# Designing a minibinder for an Asp23 family protein

A tryptophan sits in a loop of today's target, offering a broad aromatic surface near a strand whose backbone is open to pairing. The target is an Asp23 family protein from Pseudonocardiales, possibly a single domain of it.

Target sequence: MGAADRDPADGADPTEFAEVVARAVTEHPAVARLDGGPHGVIATHLPGRRVVGVRALERGEPVEVGVVLRWGHSLPRVADELRERVRAVAGHVPVDVTITGVTAPTEETDGSGHPS

Our starting minibinder, 93 residues long: STRRVRIKLENGTYLDIYFLYDENGKFEGLAFRFRDENDPNPDIKPVAQKLRDDGTVEIIAYDEDGNEYVKEFAPDEDIDEEDVIRLIEKALR

This is the structural model for those sequences.
């Protein structure tokens, strides 16, 4: 990341706080994707774009994340791990984790992930 | 351990609810699976679970209009599976 001076390879505006949170969440191996829930209410609206699945307006304020998780993980444990990741960038704030589904992120051709 | 309950929806499809428990029988959460043979639908998400920072678990069911039906369980409260099932059935009829 080009940090304070834009990374020429990306050519994008500086990373917004909500986008930093989104990256921290999606890097967790149990997370298949971010998800805004019904009607997309878990989101941060930025100029010209939305960060779906993250409601994070400012550091020091509560954060909400919405995720679809991969099958086979302990949901409470993943939620705790996600909170740790979010707090590393957001500070000591409440973090709510909403799980909207459980699925396998690569199963479109794999066929695994059916519960027994 | 896992306990599966299958609910038949009014449109004739099925929702599988998986109640997840650890080895001591403590509730760990829900997982959901819609039965779809043709096209895994694009994420109609009629049920979610919100794991609050204080350990409270909210089970949230949404009806077609987006109204929320919520049941909360405290961090050490035993889940009431029948209450959860009724909540979901009420929202999804």
């Amino acid at each position: 990341m080009g940090a304070a001076d834009r990374d020429p390879a990306d050519g994008a505006d500086p990373t917004e706080f909500a986008e930093v949170v989104a990256r921290a969440v999606t890097e967790h191996p149990a997370v298949a994707r971010l998800d805004g829930g019904p009607h997309g209410v878990i989101a941060t609206h930025l100029p010209g774009r939305r960060v779906v699945g993250v409601r994070a307006l400012e550091r020091g304020e509560p954060v909400e994340v919405g995720v679809v998780l991969r099958w086979g993980h302990s949901l409470p444990r993943v939620a705790d791990e996600l909170r740790e990741r979010v707090r590393a960038v957001a500070g000591h704030v409440p973090v709510d984790v909403t799980i909207t589904g459980v699925t396998a992120p690569t199963e479109e051709t794999d066929g695994s992930g059916h519960p027994s | 351990s896992t306990r599966r309950v299958r609910i038949k929806l009014e449109n004739g499809t099925y929702l599988d609810i998986y109640f997840l428990y650890d080895e001591n029988g403590k509730f760990e959460g829900l997982a959901f699976r819609f039965r779809d043979e043709n096209d895994p639908n694009p994420d109609i998400k009629p049920v979610a679970q919100k794991l609050r920072d204080d350990g409270t678990v909210e089970i949230i069911a949404y009806d077609e209009d987006g109204n929320e039906y919520v049941k909360e369980f405290a961090p050490d409260e035993d889940i009431d599976e029948e209450d959860v099932i009724r909540l979901i059935e009420k929202a999804l009829r």

All the structures and effects we discuss come from a prediction model, and real binding may differ. Each variant is built on the running best and compared with it. Edited residues always belong to the binder, and the partners they touch belong to the target.

## The strand edge and its neighbours

We begin with Tyr18Asn + Asp53Ile. Tyr18 rests on the target's Trp71, while Asp53 forms salt bridges with Arg83 and Arg87 and touches Pro94 and Asp96. The variant scores below the starting design. Asn18 still reaches Trp71, but Ile53 only leans on Arg83. Lost charge pairing is a plausible cause, though the missing ring may also matter.

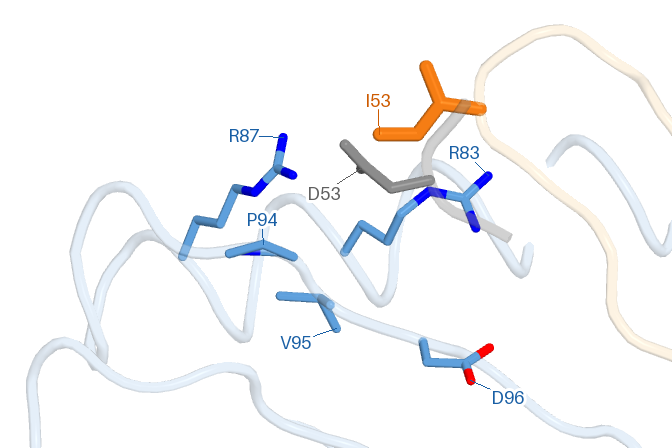
Asp53Ile near Arg83, Arg87 and Asp96, with the old side chain gray, the new one orange and target residues blue. Only one of the repeated predictions is pictured each time, with dashes for its possible hydrogen bonds; the text goes by what most predictions agree on, which may be fewer bonds.

Next comes Leu20Tyr + Lys50Gln. Leu20 touches the target's Leu75, and Lys50 pairs with Glu64 and Asp96. Predicted binding is sharply reduced. The model finds no convincing placement for the binder; neutralizing the lysine could be responsible, as could adding a hydroxyl in hydrophobic surroundings.

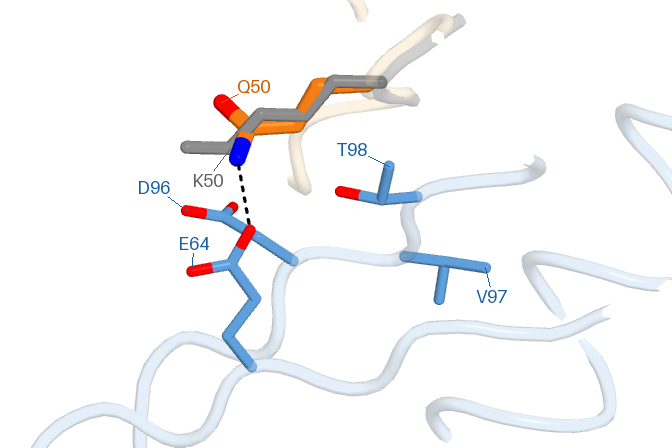
Lys50Gln beside the target's Glu64 and Asp96.

Glu28Met replaces an acid lying against the target's Pro76. Predicted binding is essentially unchanged, so the starting design stays. Met28 touches Ser74 and makes a backbone hydrogen bond with Leu75, apparently without net benefit.

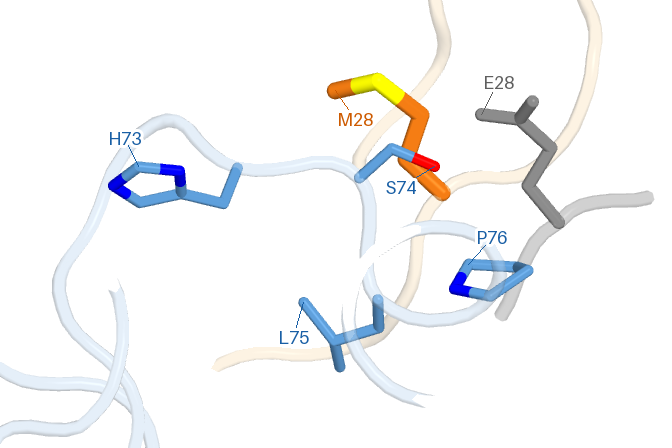
Glu28Met with the target's Ser74, Leu75 and Pro76.

Lys50Leu + Asp53Arg alters both the lysine facing the target's Glu64 and Asp96 and the aspartate facing Arg83 and Arg87. This variant is expected to be a much weaker binder. Its position on the target is uncertain, probably because one complementary charge is gone and the other now repels.

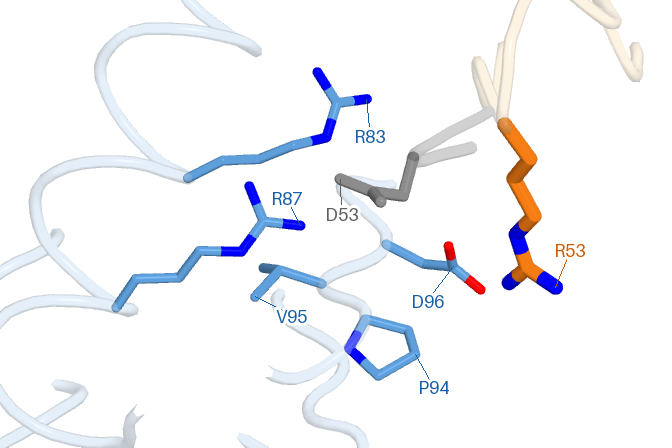
Asp53Arg near the target's Arg83 and Arg87, with the variant laid onto the earlier design's pose.

Arg52Tyr changes a residue whose backbone hydrogen-bonds to the target's Arg83. It scores about level with the running best and is not kept. The backbone bond survives and Tyr52 meets Asp96, but the binder's Lys50 loses its salt bridge there, so the effects may cancel.

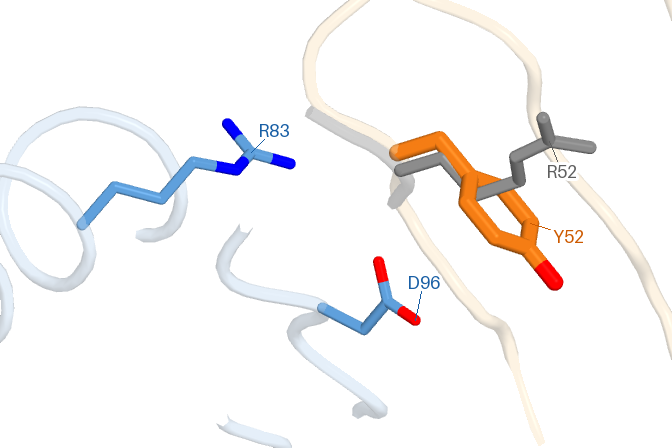
Arg52Tyr with the target's Arg83 and Asp96.

## Around Trp71 and Ser74

With Leu20Phe, we enlarge the side chain that touches the target's Leu75. The modelled interface improves, giving a new running best. Phe20 lies against Trp71, while the binder's Ala31 loses that contact. A phenyl ring probably covers the flat indole better than a small aliphatic group can.

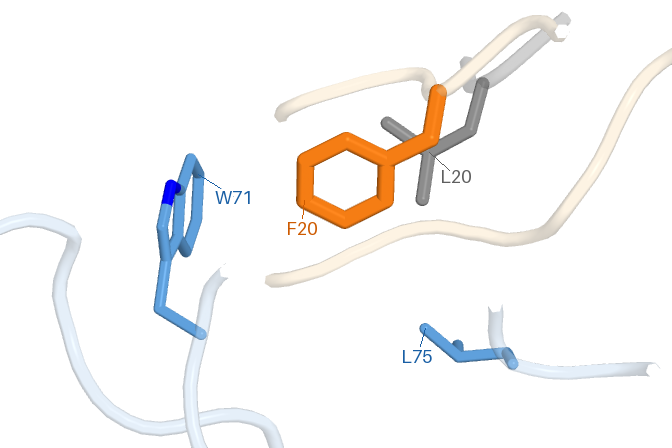
Leu20Phe with the target's Trp71 and Leu75.

Glu28Asp shortens an acid that now hydrogen-bonds to the target's Ser74 and touches Pro76. This variant is expected to be a stronger binder, and we carry it forward. Asp28 keeps the Ser74 bond and adds a backbone bond with Leu75. Methionine made that backbone bond without benefit, so the advantage may lie in a short, less flexible acid.

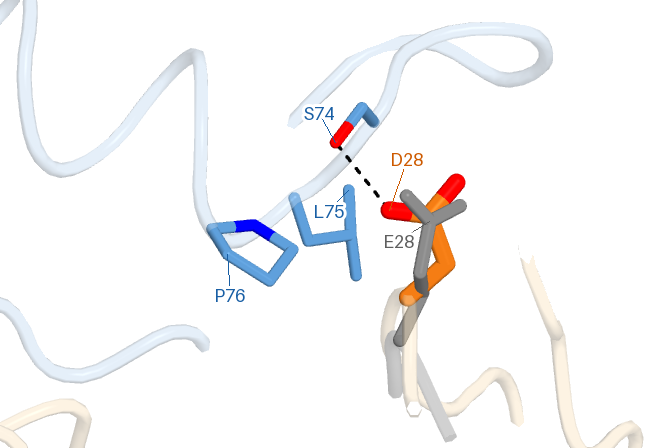
Glu28Asp with the target's Ser74, Leu75 and Pro76.

## Along the paired strand

Consider Lys45Leu + Leu51Glu. Lys45 touches the target's Thr100, near the like-charged Arg33; Leu51 nestles against Ala79 and Ile99. The modelled interface deteriorates badly. Leu45 hardly reaches the target, and Glu51 keeps its backbone bonds but loses Ile99. Putting a charge into this hydrophobic patch is the likelier culprit.

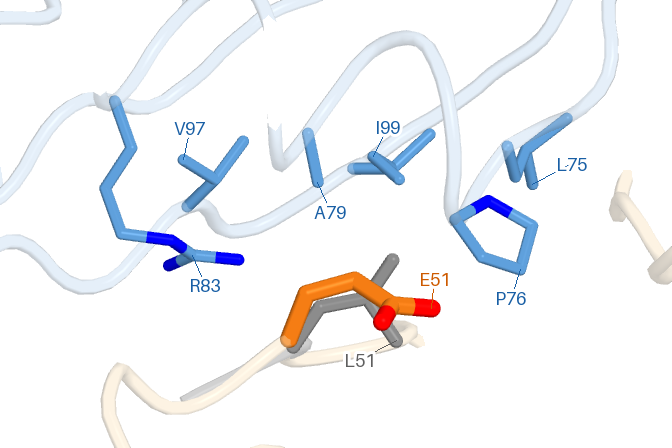
Leu51Glu among the target's Leu75, Ala79 and Ile99.

In Gln49Met + Asp53Gly, the glutamine pairs through its backbone with the target's Ile99, and the aspartate engages Arg83 and Arg87. The result scores far below the running best. No reliable complex emerges. Glycine removes the charge and may loosen the loop, but we cannot separate its effect from methionine's.

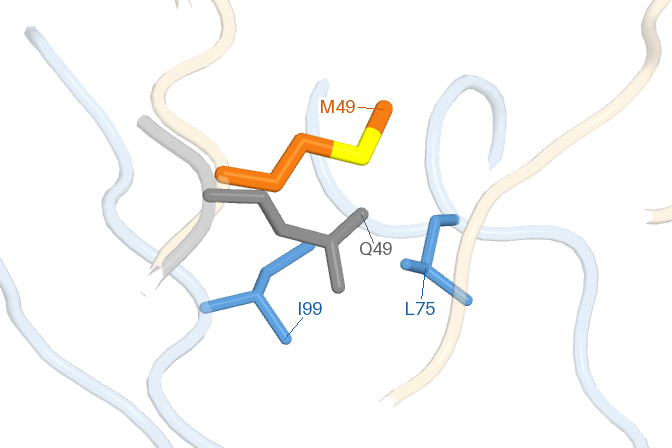
Gln49Met near the target's Leu75 and Ile99.

Lys45Gln + Asp80Leu changes the lysine near the target's Thr100 and Arg33, plus an aspartate with no lasting target contact. Predicted binding is improved, and both edits join the running best. Gln45 touches Gly101 and hydrogen-bonds to the backbone of Val102, while Leu80 stays off the interface. Relief of repulsion from Arg33 may help, although an indirect effect of Leu80 remains possible.

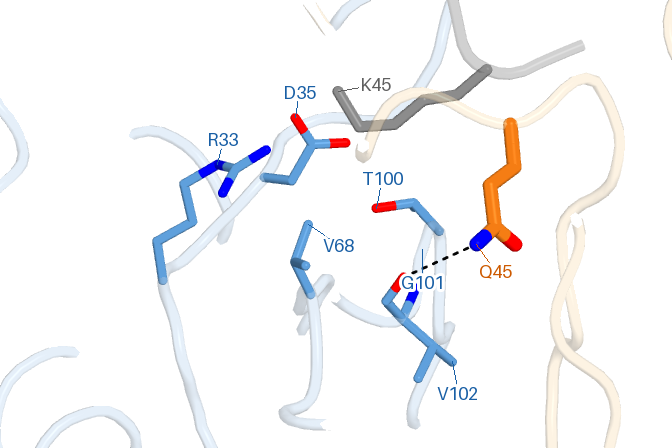
Lys45Gln with the target's Arg33, Thr100, Gly101 and Val102.

Now take Phe20Leu + Gln49Arg. Phe20 touches the target's Trp71 and Leu75, and Gln49 is backbone-paired with Ile99. We get a large reduction in predicted binding. The model cannot settle on a binding mode. Leucine was tolerated in the starting design, so the bulky, charged Arg49 probably contributes.

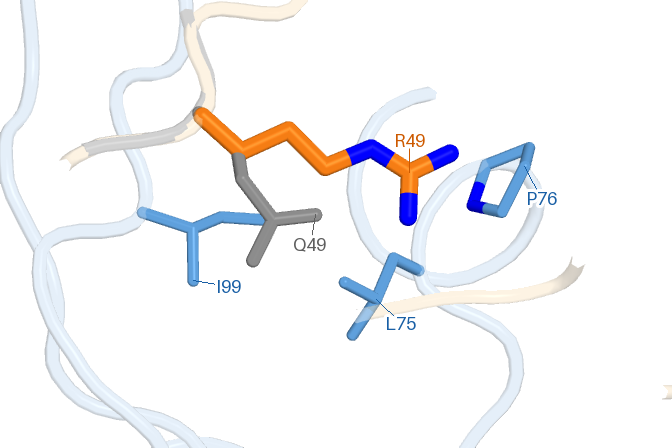
Gln49Arg near the target's Leu75, Pro76 and Ile99.

Gln45Asp + Leu51Met revisits the glutamine at the target's Gly101 and Val102, and the leucine against Pro76, Ala79 and Ile99. The variant scores above the running best and replaces it. Asp45 pairs its backbone with Thr100, and Met51 trades Pro76 for Leu75, though the binder's Arg52 and Asp53 lose their bonds to Arg83. An acid may suit the vicinity of the target's Arg33, and flexible methionine may fit its patch better.

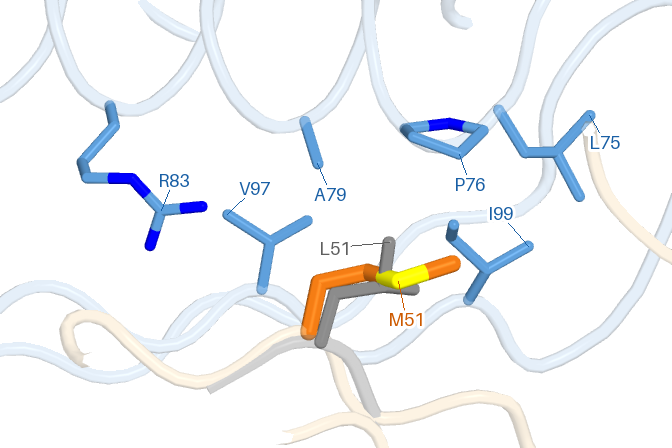
Leu51Met among the target's Leu75, Pro76, Ala79 and Ile99.

Lys8Ile + Met51Leu combines a site away from the interface with the methionine touching the target's Leu75, Ala79 and Ile99. The modelled interface deteriorates. Leu51 returns from Leu75 to Pro76, and the neighbouring bonds to Arg83 reappear. This suggests that methionine's fit matters more than those bonds, provided Ile8 is harmless.

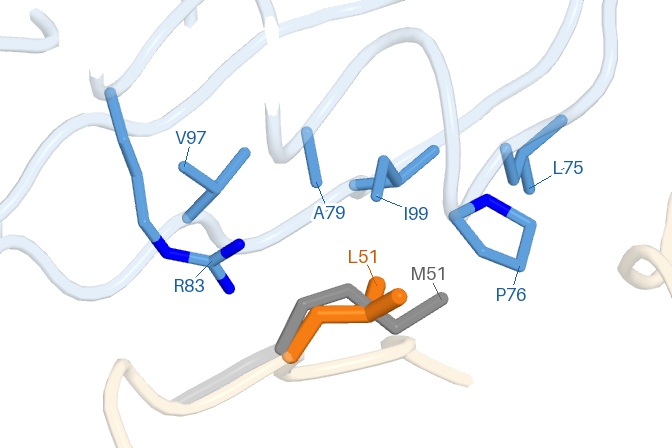
Met51Leu among the target's Leu75, Pro76, Ala79 and Ile99.

## The loops flanking the strand

In Gly29Tyr + Tyr62Ile, the glycine only grazes the target's Leu75 and Pro76, while the tyrosine rests on Pro38. A much weaker binder is expected. Tyr29 reaches Leu75 and Val102, and Ile62 touches Pro38 and His39, but the binder loses Asp28's backbone pairing and Met51's contact with Ile99. The new ring may crowd its neighbours out of place.

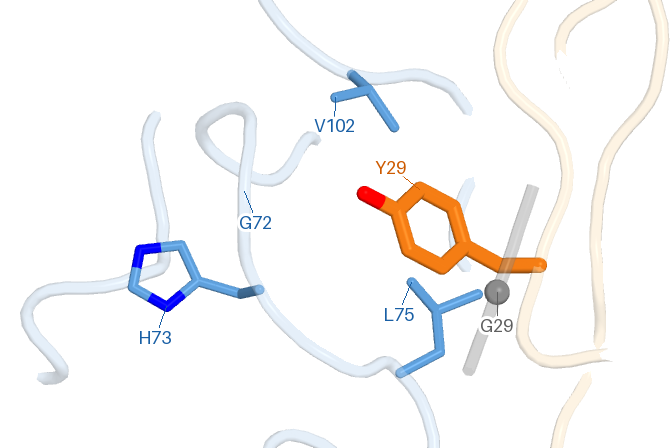
Gly29Tyr near the target's Leu75 and Val102.

Asp28Glu lengthens the acid bonded to the target's Ser74 and Leu75. Predicted binding is reduced. Glu28 makes the same contacts, so these do not explain the difference, but the preference for aspartate now holds in both directions.

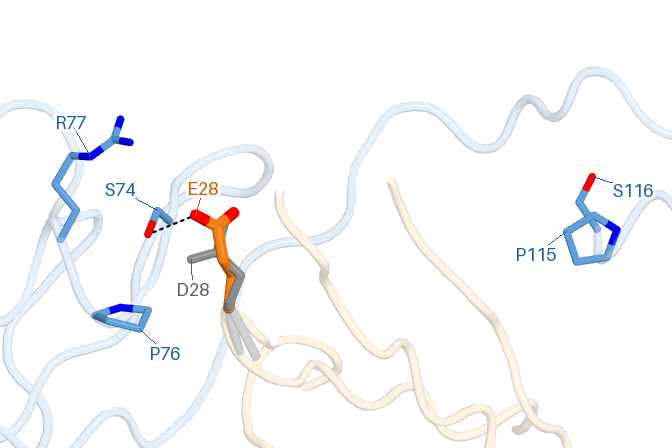
Asp28Glu with the target's Ser74 and Pro76.

Phe20Tyr + Asp28Glu makes that same edit beside Ser74 and adds a hydroxyl to the ring on the target's Trp71. This one scores far below the running best. The contacts persist and offer no explanation. Because the drop exceeds that of Asp28Glu alone, the hydroxyl probably carries its own cost, perhaps from being buried.

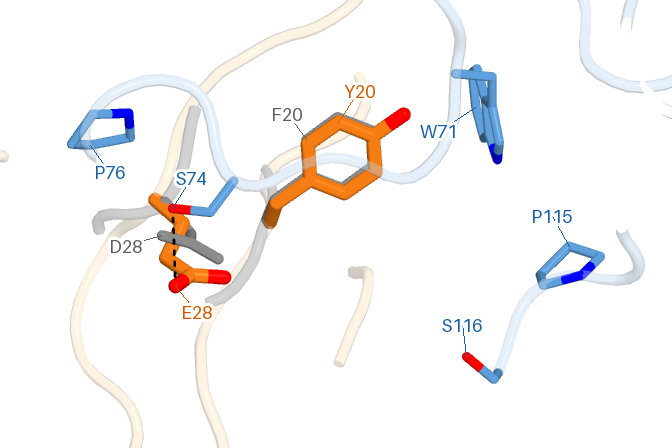
Phe20Tyr + Asp28Glu with the target's Trp71 and Ser74.

Asp28Glu + Gln49Ile alters the acid at the target's Ser74 and the glutamine paired with Ile99. The variant is expected to be a weaker binder. Ile49 preserves the pairing, but Glu28 loses the Ser74 hydrogen bond, and the binder's Asp43 and Asp45 lose their bonds to the target's Arg33 and Thr100, respectively. Glu28 alone could account for the decline.

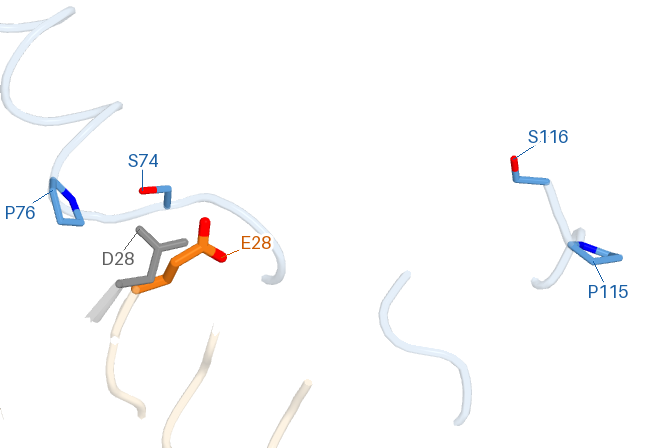
Asp28Glu near the target's Ser74 and Pro76.

For Asp45Asn + Arg52Gln, we start from an aspartate at the target's Thr100 and Gly101 and an arginine against Asp96. The modelled interface deteriorates. Asn45 touches Thr100 without the backbone bond, and Gln52 makes little contact. The binder's Asp43 and Lys50 lose salt bridges to the target's Arg33 and Glu64, although Asp53 regains Arg83. Removing either charge may unsettle this network.

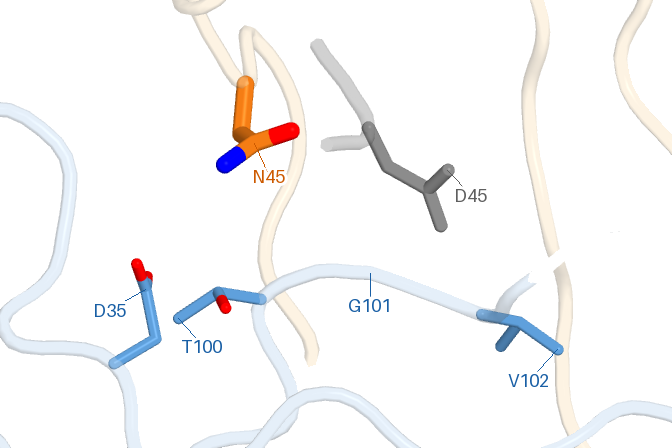
Asp45Asn with the target's Thr100, Gly101 and Val102.

Ser1Ala + Phe20Pro changes the binder's first residue, which has no stable target contact, and the ring on the target's Trp71. Predicted binding falls steeply. Pro20 does not hold on to the target, the binder moves, and its own Arg33 lets go of Val102, Thr103 and Ala104. Proline probably both removes the aromatic contact and distorts its strand.

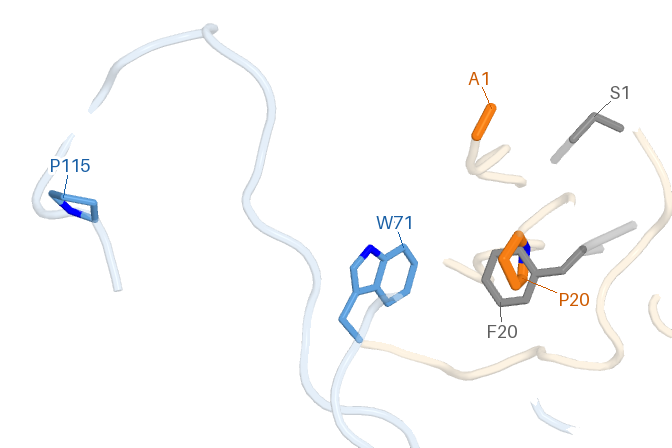
Ser1Ala + Phe20Pro with the target's Trp71 and Pro115.

## What this target wants

The overall best carries Leu20Phe + Glu28Asp + Lys45Asp + Leu51Met + Asp80Leu. It scores far above the starting design, and its interface is predicted with confidence.

Final sequence: STRRVRIKLENGTYLDIYFFYDENGKFDGLAFRFRDENDPNPDIDPVAQKMRDDGTVEIIAYDEDGNEYVKEFAPDEDILEEDVIRLIEKALR

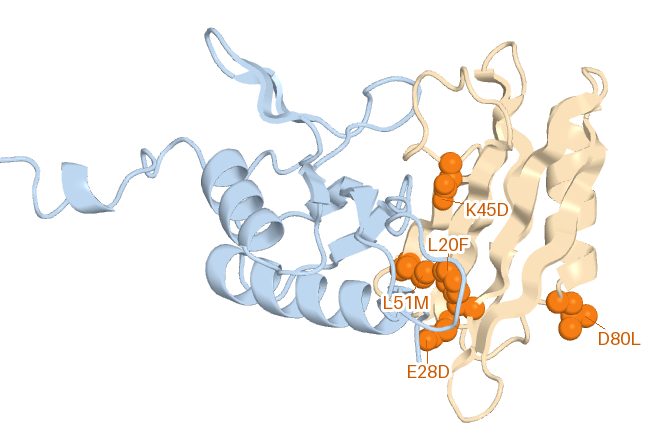
The final complex, with the target pale blue, the binder pale orange and side chains that differ from the start as orange spheres.

The predictions favor a binder strand that pairs with the target's Val97 and Ile99 through positions 51 and 49. Position 51 appears to need a hydrophobic side chain, preferably methionine, against Leu75, Ala79 and Ile99. Around it, they favor complementary charges: Lys50 facing the target's Glu64 and Asp96, Asp53 facing Arg87, and Asp43 facing the target's Arg33, with Asp45 beside Thr100. Most of this evidence comes from combined edits or contacts alone.

The clearest preferences, each isolated by a single edit, are phenylalanine at position 20, which joins the binder's Tyr18 on the target's Trp71, and aspartate at position 28, beside Ser74.

The predictions disfavor glutamate at 28 and, less certainly, tyrosine or proline at 20, bulk at 29, arginine at 49, an acid at 51, and losing the charge at 50 or 53.